# Editing a minibinder against a DUF1491 protein

The starting design was a 70-residue helical minibinder that lay against its target, a DUF1491 domain-containing protein from Alphaproteobacteria, mainly along the binder's second helix.

Target sequence: MGLVRLKSELRVQAWLRRANGLGLMTAVVRKGEAESGTVILKINRHGAGCEVFSPVADPNGASVWMSAFPNGAVKEPEADAYLQRQAKYDPDLWVLEIEDPKGLFALEEPILKG

Starting binder: MTQEELDRMVPQIAAAMRRAGLPPERRARLRARMVPVFDRANLEDPEDAAEVERVYREIIAEIEAYARSQ

Backbone model:
């Protein structure tokens, strides 16, 4: 069973609109491949640090979020180093930053847990 | 193996993913397997070089299997 899949660039636009509608500052830190490039979200909580989420397929093909830092937010230079390593080995990667110190932006899919 | 060989694997994998129409969430799974191996490899160590080559072959085979299932 196939679902019609939005292009990655349209998914980015939708996330930006939702975040901006909540009053959150956003940036496209890295533009990736428009059709199907993976979009990693950097959630910048300012003094509380940064979280980084990658969408992954579960066994049924549904999208869930995987945290790069399962033990909690990290300082921004550490998050940025992680993202630079991902981009080095994935030329089609998008990186979207959302500044969300108050936790207003919901990840609408489940976050993968142990 | 050489650094030049490893550097060529990255765009080859990306091109294969694009040709197969791999969705972003599947690309993310493959990146999660590839990056720790490719980034940490000491290419002068034959065991590391062999692991890079094995992971590369496994990733390409998985992309091709996805394409056949479409």
């Amino acid at each position: 069973m196939g679902l019609v899949r939005l292009k990655s660039e349209l998914r980015v636009q939708a996330w930006l609109r939702r975040a901006n509608g909540l009053g959150l500052m956003t940036a496209v830190v890295r533009k990736g491949e428009a059709e199907s490039g993976t979009v990693i979200l950097k959630i910048n909580r300012h003094g509380a640090g940064c979280e980084v989420f990658s969408p992954v397929a579960d066994p049924n093909g549904a999208s869930v979020w995987m945290s790069a830092f399962p033990n909690g937010a990290v300082k921004e230079p550490e998050a940025d180093a992680y993202l630079q390593r991902q981009a080095k080995y994935d030329p089609d990667l998008w990186v979207l930053e959302i500044e969300d110190p108050k936790g207003l932006f919901a990840l609408e899919e489940p976050i993968l847990k142990g | 193996m050489t650094q030049e060989e490893l550097d060529r694997m990255v765009p080859q994998i990306a091109a294969a993913m694009r040709r197969a129409g791999l969705p972003p969430e599947r690309r993310a799974r493959l990146r999660a397997r590839m990056v720790p191996v490719f980034d940490r490899a000491n290419l002068e160590d034959p065991e590391d070089a062999a692991e890079v080559e094995r992971v590369y072959r496994e990733i390409i085979a998985e992309i091709e299997a996805y394409a056949r299932s479409q």

At the beginning of that helix, the binder's Pro24 and Glu25 met a patch of target loops and strands near Arg5 and Arg11. Farther along, the binder's Met34, Val35, Phe38 and Asp39 gathered around Tyr89 on a target helix. The binder's first helix added Val10, Ala14 and Arg18, facing the target's Tyr89, Pro91 and Asp92 respectively.

Nothing here was measured: the structures were predicted, and every outcome was computed from them. Each trial edited the best binder so far, called the baseline, and was compared with it.

## Trial 1: Val10Leu + Glu25Asp

Val10 rested against the target's Tyr89. Glu25 formed salt bridges with the target's Arg5 and Arg11, lay along its Pro55 to Ala57, and hydrogen-bonded to its Ser63 and Ala57 backbone. The variant scored far below the baseline, and the model could not place it reliably. Aspartate keeps the charge but is one carbon shorter, so it may have fallen short of the arginines, though the larger leucine could also have been responsible.

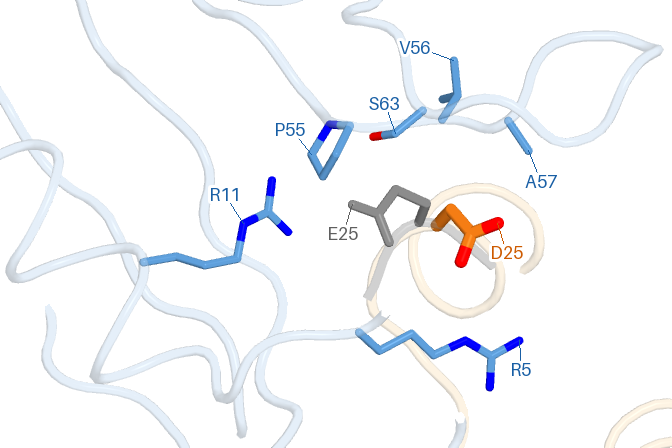
Glu25Asp beside the target's Arg5, Arg11 and Ser63, with the old side chain gray, the new one orange and target residues blue. These views use one predicted model apiece and draw its polar contacts as dashes; the text goes by what most predictions agree on, which may be fewer bonds.

## Trial 2: Glu25Pro

Here Glu25, the partner of those two target arginines, was changed alone. By the model, the result was much less likely to bind. Proline still touched the target's Val56, Ala57 and Ser63 and kept the backbone hydrogen bond to Ala57, but both salt bridges and the Ser63 hydrogen bond disappeared. Occupying the site was apparently no substitute for bringing it a negative charge.

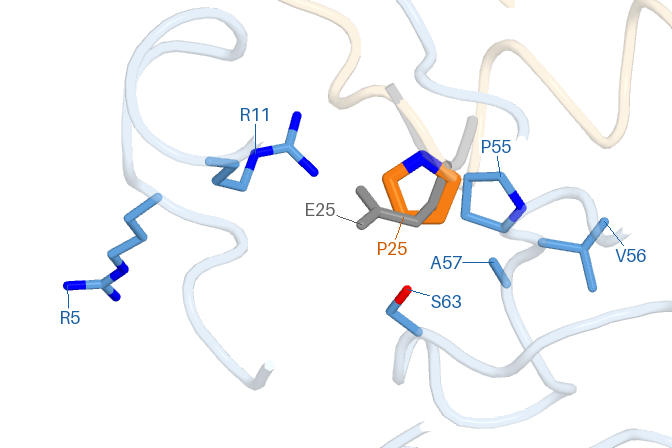
Glu25Pro with the target's Arg5, Arg11, Val56, Ala57 and Ser63.

## Trial 3: Pro24Ala + Arg29Trp

Pro24 sat against the target's Arg5, Ser36 and Thr38, with a backbone hydrogen bond to Thr38. Arg29 hydrogen-bonded to the backbone of the target's Ala57. Together, the edits scored far below the baseline. Alanine touched only Thr38, tryptophan reached the target's Val56 and Leu112, and the binder's Glu25 lost its salt bridge to Arg5. Either the missing proline ring or the added bulk could have unsettled this end of the helix.

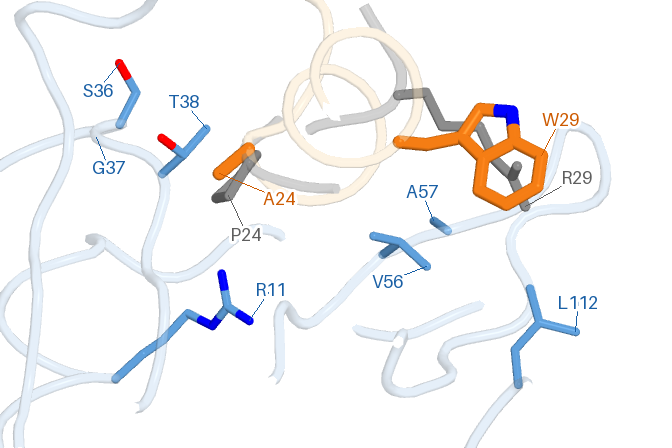
Pro24Ala + Arg29Trp near the target's Ser36, Thr38, Val56, Ala57 and Leu112.

## Trial 4: Asp39Asn

Asp39, on the second helix, lay against the target's Arg85 and Tyr89 and hydrogen-bonded to the tyrosine. Swapping its acid for an amide left the binder far less likely to bind, by the model, and no dependable pose emerged. Asparagine is almost the same size and shape, which suggests that the negative charge mattered beside this positively charged stretch of the target.

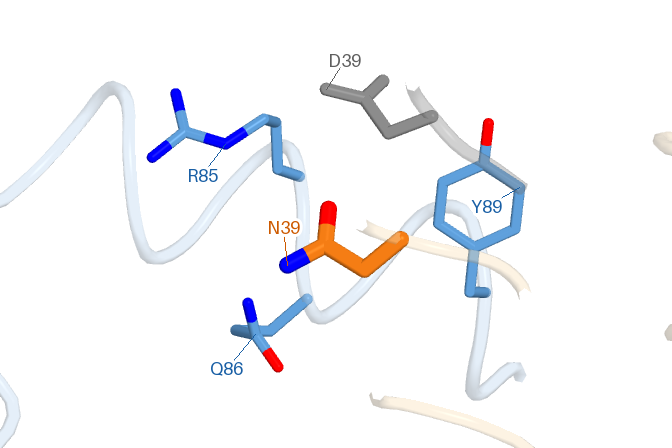
Asp39Asn beside the target's Arg85, Gln86 and Tyr89.

## Trial 5: Ala14His + Pro24Arg

Ala14 touched the target's Pro91 from the first helix, while Pro24 met the target's Arg5, Ser36 and Thr38. This pair fell far below the baseline, with a placement too uncertain to yield contacts. Histidine may have crowded Pro91, or the new arginine may have been repelled by the target's own arginines. The trial could not separate the two.

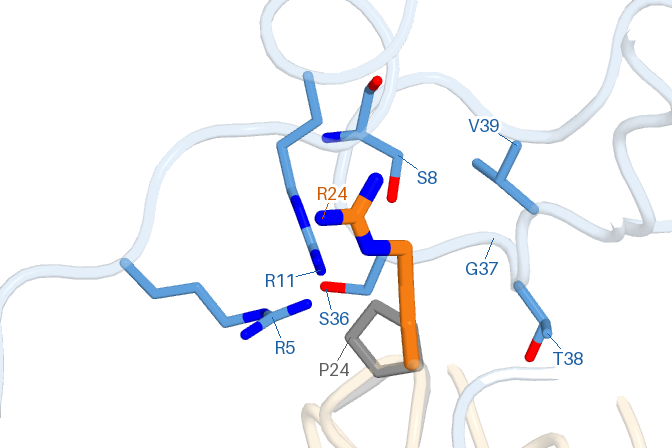
Pro24Arg, with the variant laid onto the earlier design's pose, near the target's Arg5, Arg11, Ser36 and Thr38.

## Trial 6: Asp39Ala

This edit cut back Asp39, the neighbor of the target's Arg85 and Tyr89, to a methyl group. The score dropped far below the baseline, and the model found no convincing arrangement for the complex. Alanine suits a helix well but offers neither charge nor a side-chain hydrogen bond. As with asparagine, losing the carboxylate was the likely cost.

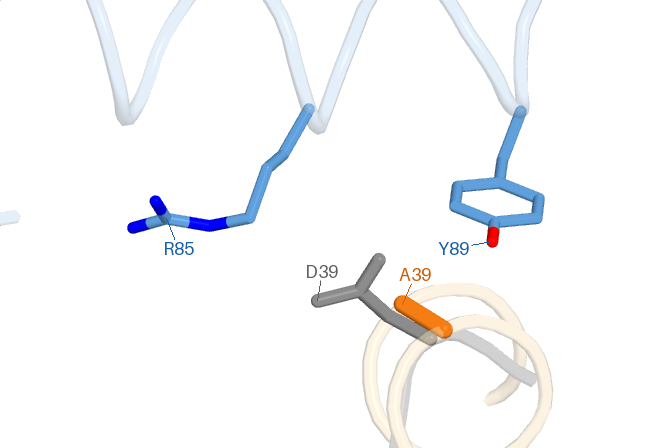
Asp39Ala, with the variant superimposed on the earlier design's pose, beside the target's Arg85 and Tyr89.

## Trial 7: Leu6Met + Pro24Leu

Leu6, on the first helix, only grazed the target's Tyr89, whereas Pro24 was seated against the target's Arg5, Ser36 and Thr38. The model rated the variant much less likely to bind. Methionine made no consistent target contact, and leucine merely brushed the target's Ser8, Arg11 and Ser36 to Thr38. The binder's Glu25 also lost its hydrogen bond to Ser63. A poorer fit at position 24 is plausible, although neither edit was tested alone.

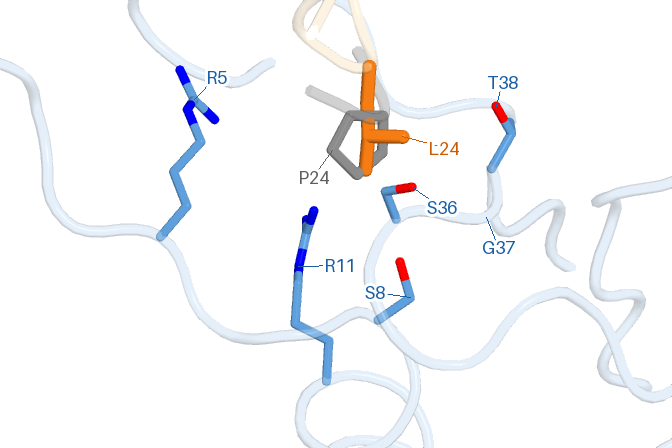
Pro24Leu among the target's Arg5, Ser8, Arg11, Ser36, Gly37 and Thr38.

## Trial 8: Arg29Ile

Arg29's one contact was its hydrogen bond to the backbone of the target's Ala57. With isoleucine there, the design scored above the baseline and took its place. The new side chain nestled against the target's Val56 and Ala57. Covering these nonpolar strand residues with a compact hydrophobic group was probably worth more than one hydrogen bond from a long, flexible arginine.

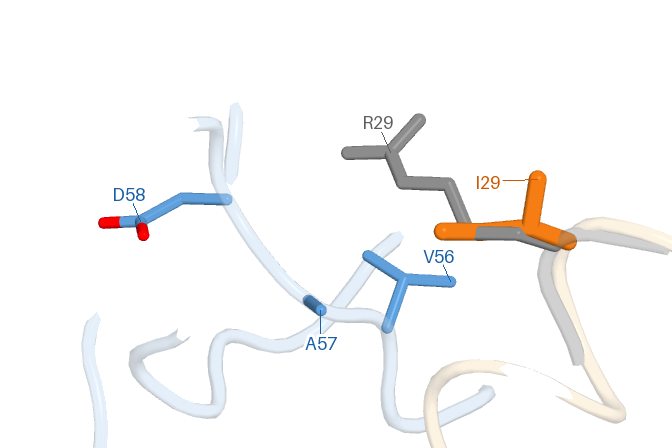
Arg29Ile next to the target's Val56, Ala57 and Asp58.

## Trial 9: Pro23Ala

Pro23, in the loop leading into the second helix, touched the target's Arg5. The edited design came out about level with the baseline and was not kept. Alanine made the same contact, so the ring seemed dispensable here. The binder's Arg31 also exchanged its hydrogen bonds to the target's Ser54 and Gln86 for one to the Tyr89 backbone, with no evident net effect.

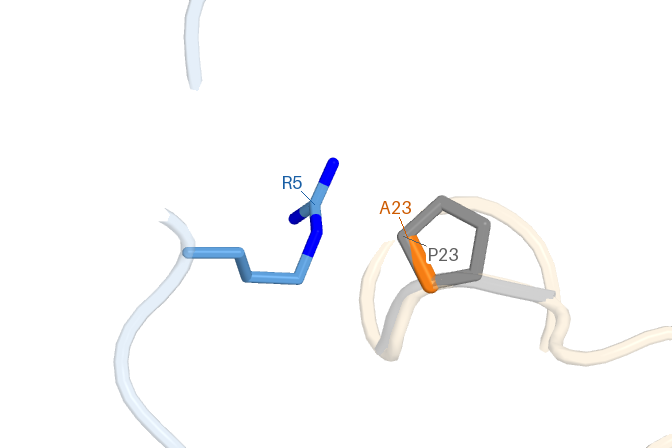
Pro23Ala beside the target's Arg5.

## Trial 10: Ile29Trp

Ile29 covered the target's Val56 and Ala57. Enlarging it to tryptophan made the design far less likely to bind, by the model. The ring system reached the target's Val56, Asp58, Pro59 and Leu112, but the binder's Val10 and Ala14 came away from Pro91, and Pro24 lost its hydrogen bond to Thr38. The bulk probably shifted the binder, gaining local contacts at the expense of the overall fit.

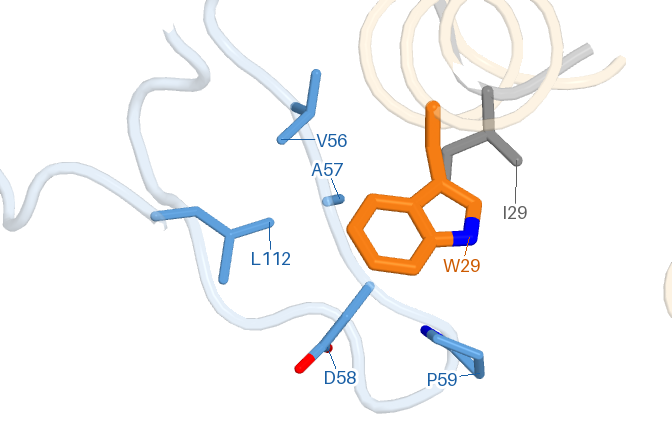
Ile29Trp with the target's Val56, Ala57, Asp58, Pro59 and Leu112.

## Trial 11: Arg18Gln

From the first helix, Arg18 formed a salt bridge with the target's Asp92 and touched its Glu33. Glutamine scored far below the baseline, leaving the model unsure where the binder belonged. A shorter, neutral side chain can still hydrogen-bond, but it cannot offset two nearby acids. This site appeared to need arginine's charge, its reach, or both.

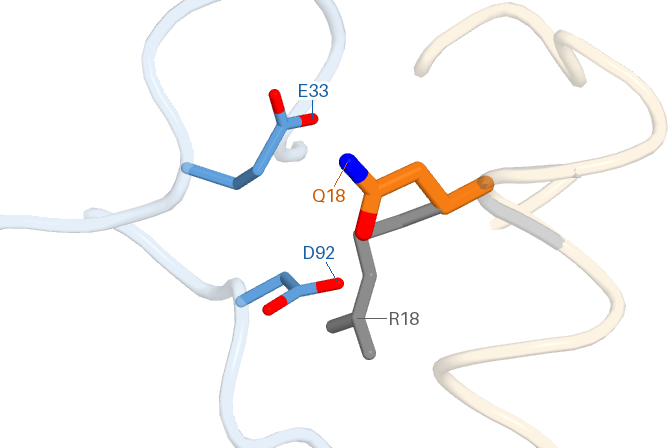
Arg18Gln, with the variant laid onto the earlier design's pose, near the target's Glu33 and Asp92.

## Trial 12: Glu25Gln + Asp39Ala

In this baseline, Glu25 paired with the target's Arg11, hydrogen-bonded to its Ser63 and lay along its Pro55 to Ala57. Asp39 held its place by the target's Arg85 and Tyr89. Neutralizing both gave a design much less likely to bind, by the model. The binder adopted a different pose, with Gln25 against the target's Val4, and Ala39 touching Tyr89 and making a backbone hydrogen bond to Arg85. The two acids may have helped orient the helix. Since Asp39Ala had already scored poorly alone, glutamine's share was unclear.

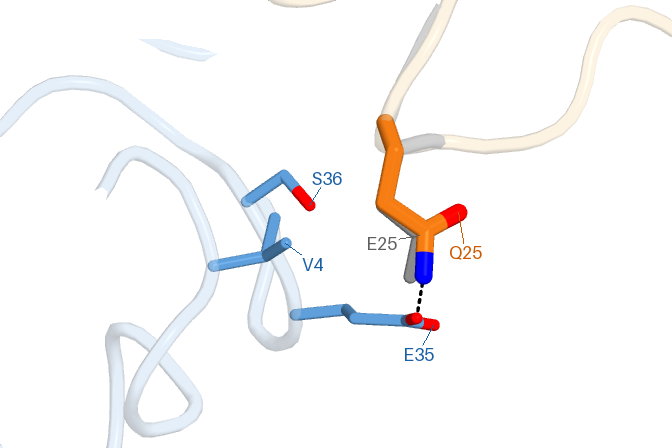
Glu25Gln, with the old binder laid onto the new pose, near the target's Val4, Glu35 and Ser36.

## Trial 13: Ile29Leu + Arg31Tyr

Ile29 lay on the target's Val56 and Ala57. Arg31, midway along the second helix, hydrogen-bonded to the target's Ser54 and Gln86 and formed a salt bridge with its Asp90. The pair was more likely to bind, by the model, and became the baseline.

Leucine kept both of isoleucine's contacts, while tyrosine rested against Asp90 without arginine's polar bonds. The binder's Glu25 regained its backbone hydrogen bond to Ala57, though Pro24 lost its bond to Thr38. Leucine generally suits helices better than isoleucine, which may have helped, but the contacts did not clearly explain the gain, and neither edit can be credited alone.

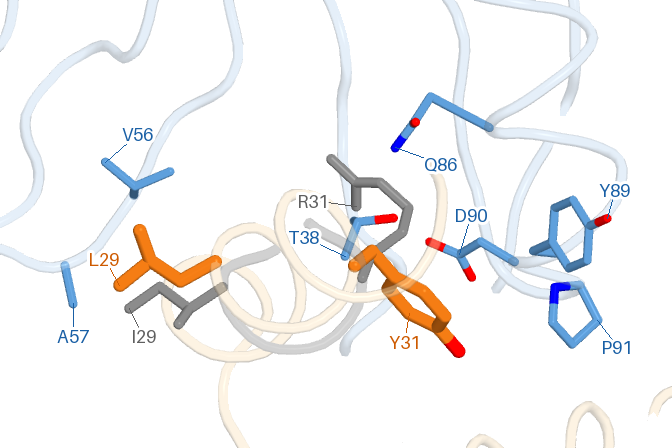
Ile29Leu + Arg31Tyr with the target's Val56, Ala57, Gln86, Tyr89 and Asp90.

## Trial 14: Pro24Trp

Pro24 now touched the target's Arg5 and Ser36. Tryptophan in its place scored far below the baseline. It spread across the target's Ser8, Arg11, Thr38, Val39 and Pro55, while the binder's Glu25 gained a salt bridge to Arg5 but lost its backbone bond to Ala57. Proline is compact and well suited to starting a helix. That could explain why every variant replacing it fared poorly, though only this one isolated the position.

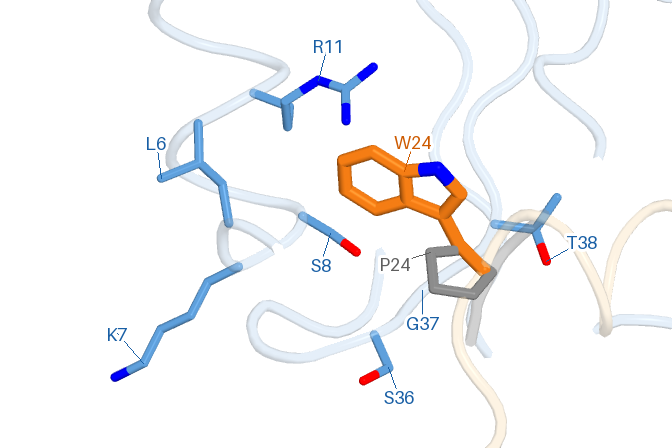
Pro24Trp near the target's Ser8, Arg11, Ser36, Gly37 and Thr38.

## Trial 15: Ala14Phe + Arg26Trp

Ala14 sat against the target's Pro91, and Arg26, on the second helix, skimmed the target's Ala57 and Gly61. By the model, the two aromatics made binding far less likely. Phenylalanine still touched only Pro91, and tryptophan made glancing contact with the target's Ala57 and Asp58. Meanwhile, the binder's Arg27 lost Ser36 and Thr38, and its Leu29 lost Ala57. One or both large rings may have pushed the binder out of position.

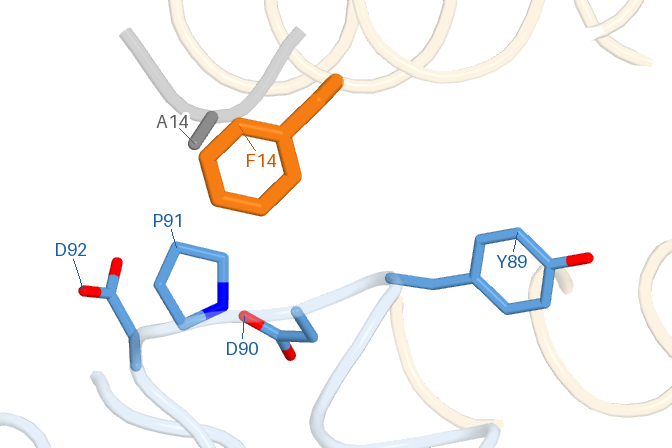
Ala14Phe beside the target's Tyr89, Asp90, Pro91 and Asp92.

## Trial 16: Ala32Ile

Ala32, in the middle of the second helix, touched Met66 on a target strand. The isoleucine variant scored about the same as the baseline, which stayed in place. Isoleucine kept the Met66 contact, and the binder's Tyr31 picked up one with the target's Tyr89. There seemed to be room for a larger hydrophobic group, but little reward for it.

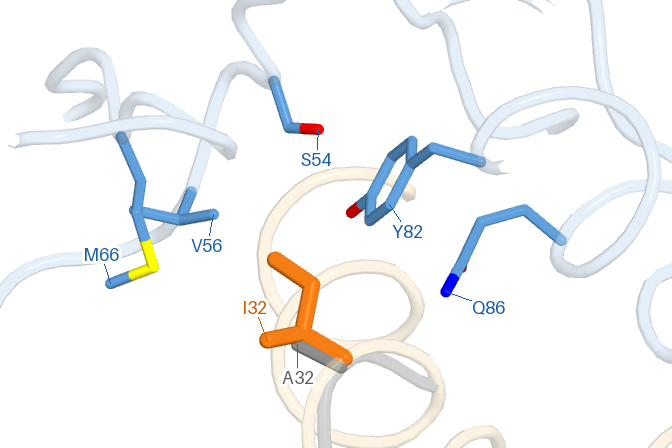
Ala32Ile among the target's Ser54, Val56, Met66, Tyr82 and Gln86.

## Trial 17: Glu25Ser

Glu25 formed a salt bridge with the target's Arg11, lay along its Pro55 to Ala57 and bonded to the Ala57 backbone. Serine scored below the baseline. It preserved the backbone bond and the contacts with Val56 and Ala57, but reached neither Arg11 nor Pro55. Like the other variants at this position, it pointed to the value of a long, negatively charged side chain.

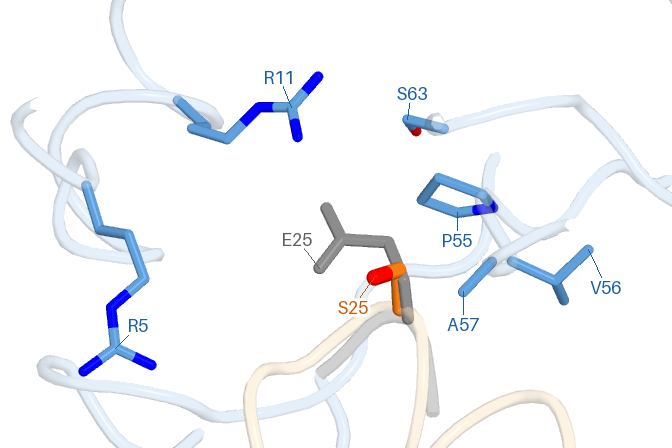
Glu25Ser with the target's Arg5, Arg11, Pro55, Val56 and Ala57.

## Trial 18: Asp39Leu

Alongside its contacts with the target's Arg85 and its hydrogen bond to Tyr89, Asp39 now had a salt bridge to the target's Lys88. With leucine, the design was much less likely to bind, by the model, and had no trustworthy pose. A branched hydrocarbon can make neither polar interaction. Amide, methyl and larger hydrophobic replacements had all scored poorly, making the missing charge the simplest explanation.

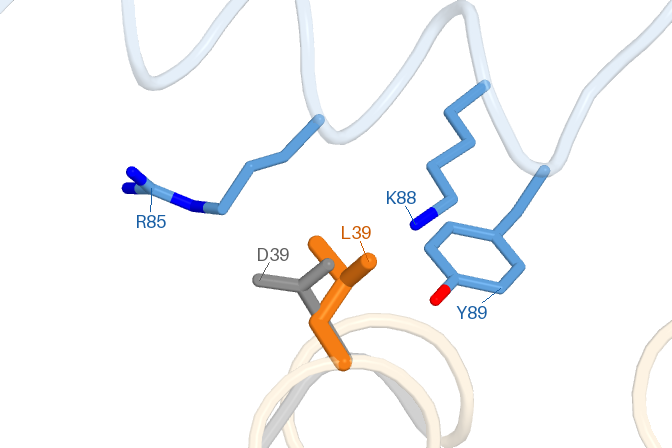
Asp39Leu, with the variant overlaid on the earlier design's pose, beside the target's Arg85, Lys88 and Tyr89.

## The final design

The best design came from trial 13 and differed from the start by Arg29Leu + Arg31Tyr. It scored above the starting binder, and its interface was predicted with confidence.

Final binder: MTQEELDRMVPQIAAAMRRAGLPPERRALLYARMVPVFDRANLEDPEDAAEVERVYREIIAEIEAYARSQ

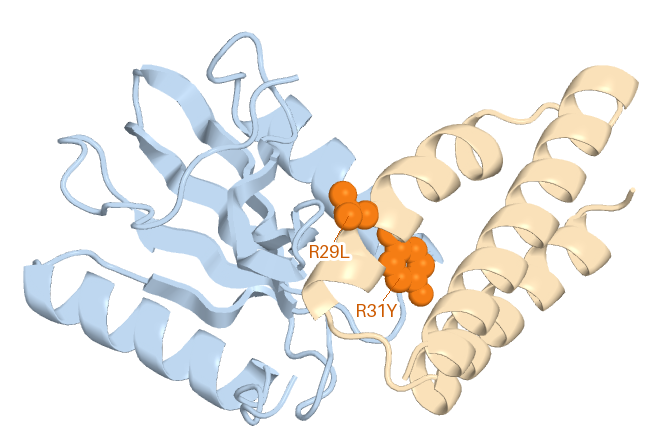
The whole final complex, with the target pale blue, the binder pale orange and the side chains that differ from the start shown as orange spheres.

## What this target wants from a binder

The predictions favor three charged anchors on the binder: Glu25 toward the target's Arg11, Asp39 beside its Arg85, Lys88 and Tyr89, and Arg18 toward its Asp92. Every neutral replacement tried at these positions scored lower.

Between the two acids, they favor proline at binder position 24 and a medium-sized aliphatic residue, isoleucine or leucine, at 29 over the target's Val56 and Ala57. Tyrosine at 31 was favored in combination with Leu29. Binder positions 23 and 32 were more forgiving, accepting alanine and isoleucine respectively.

The binder's Val10, Met34, Val35 and Phe38 supplied a hydrophobic surround for the target's Tyr89, and its Arg27 formed a second salt bridge to Asp92. These persisted in the final model, but none was tested alone.

Besides removing the anchoring charges, the main thing to avoid is excess bulk. Tryptophan at 24 or 29 touched more of the target yet was predicted to be much less likely to bind. Keeping Ala14 small also looks prudent, although its larger replacements only came paired with other edits.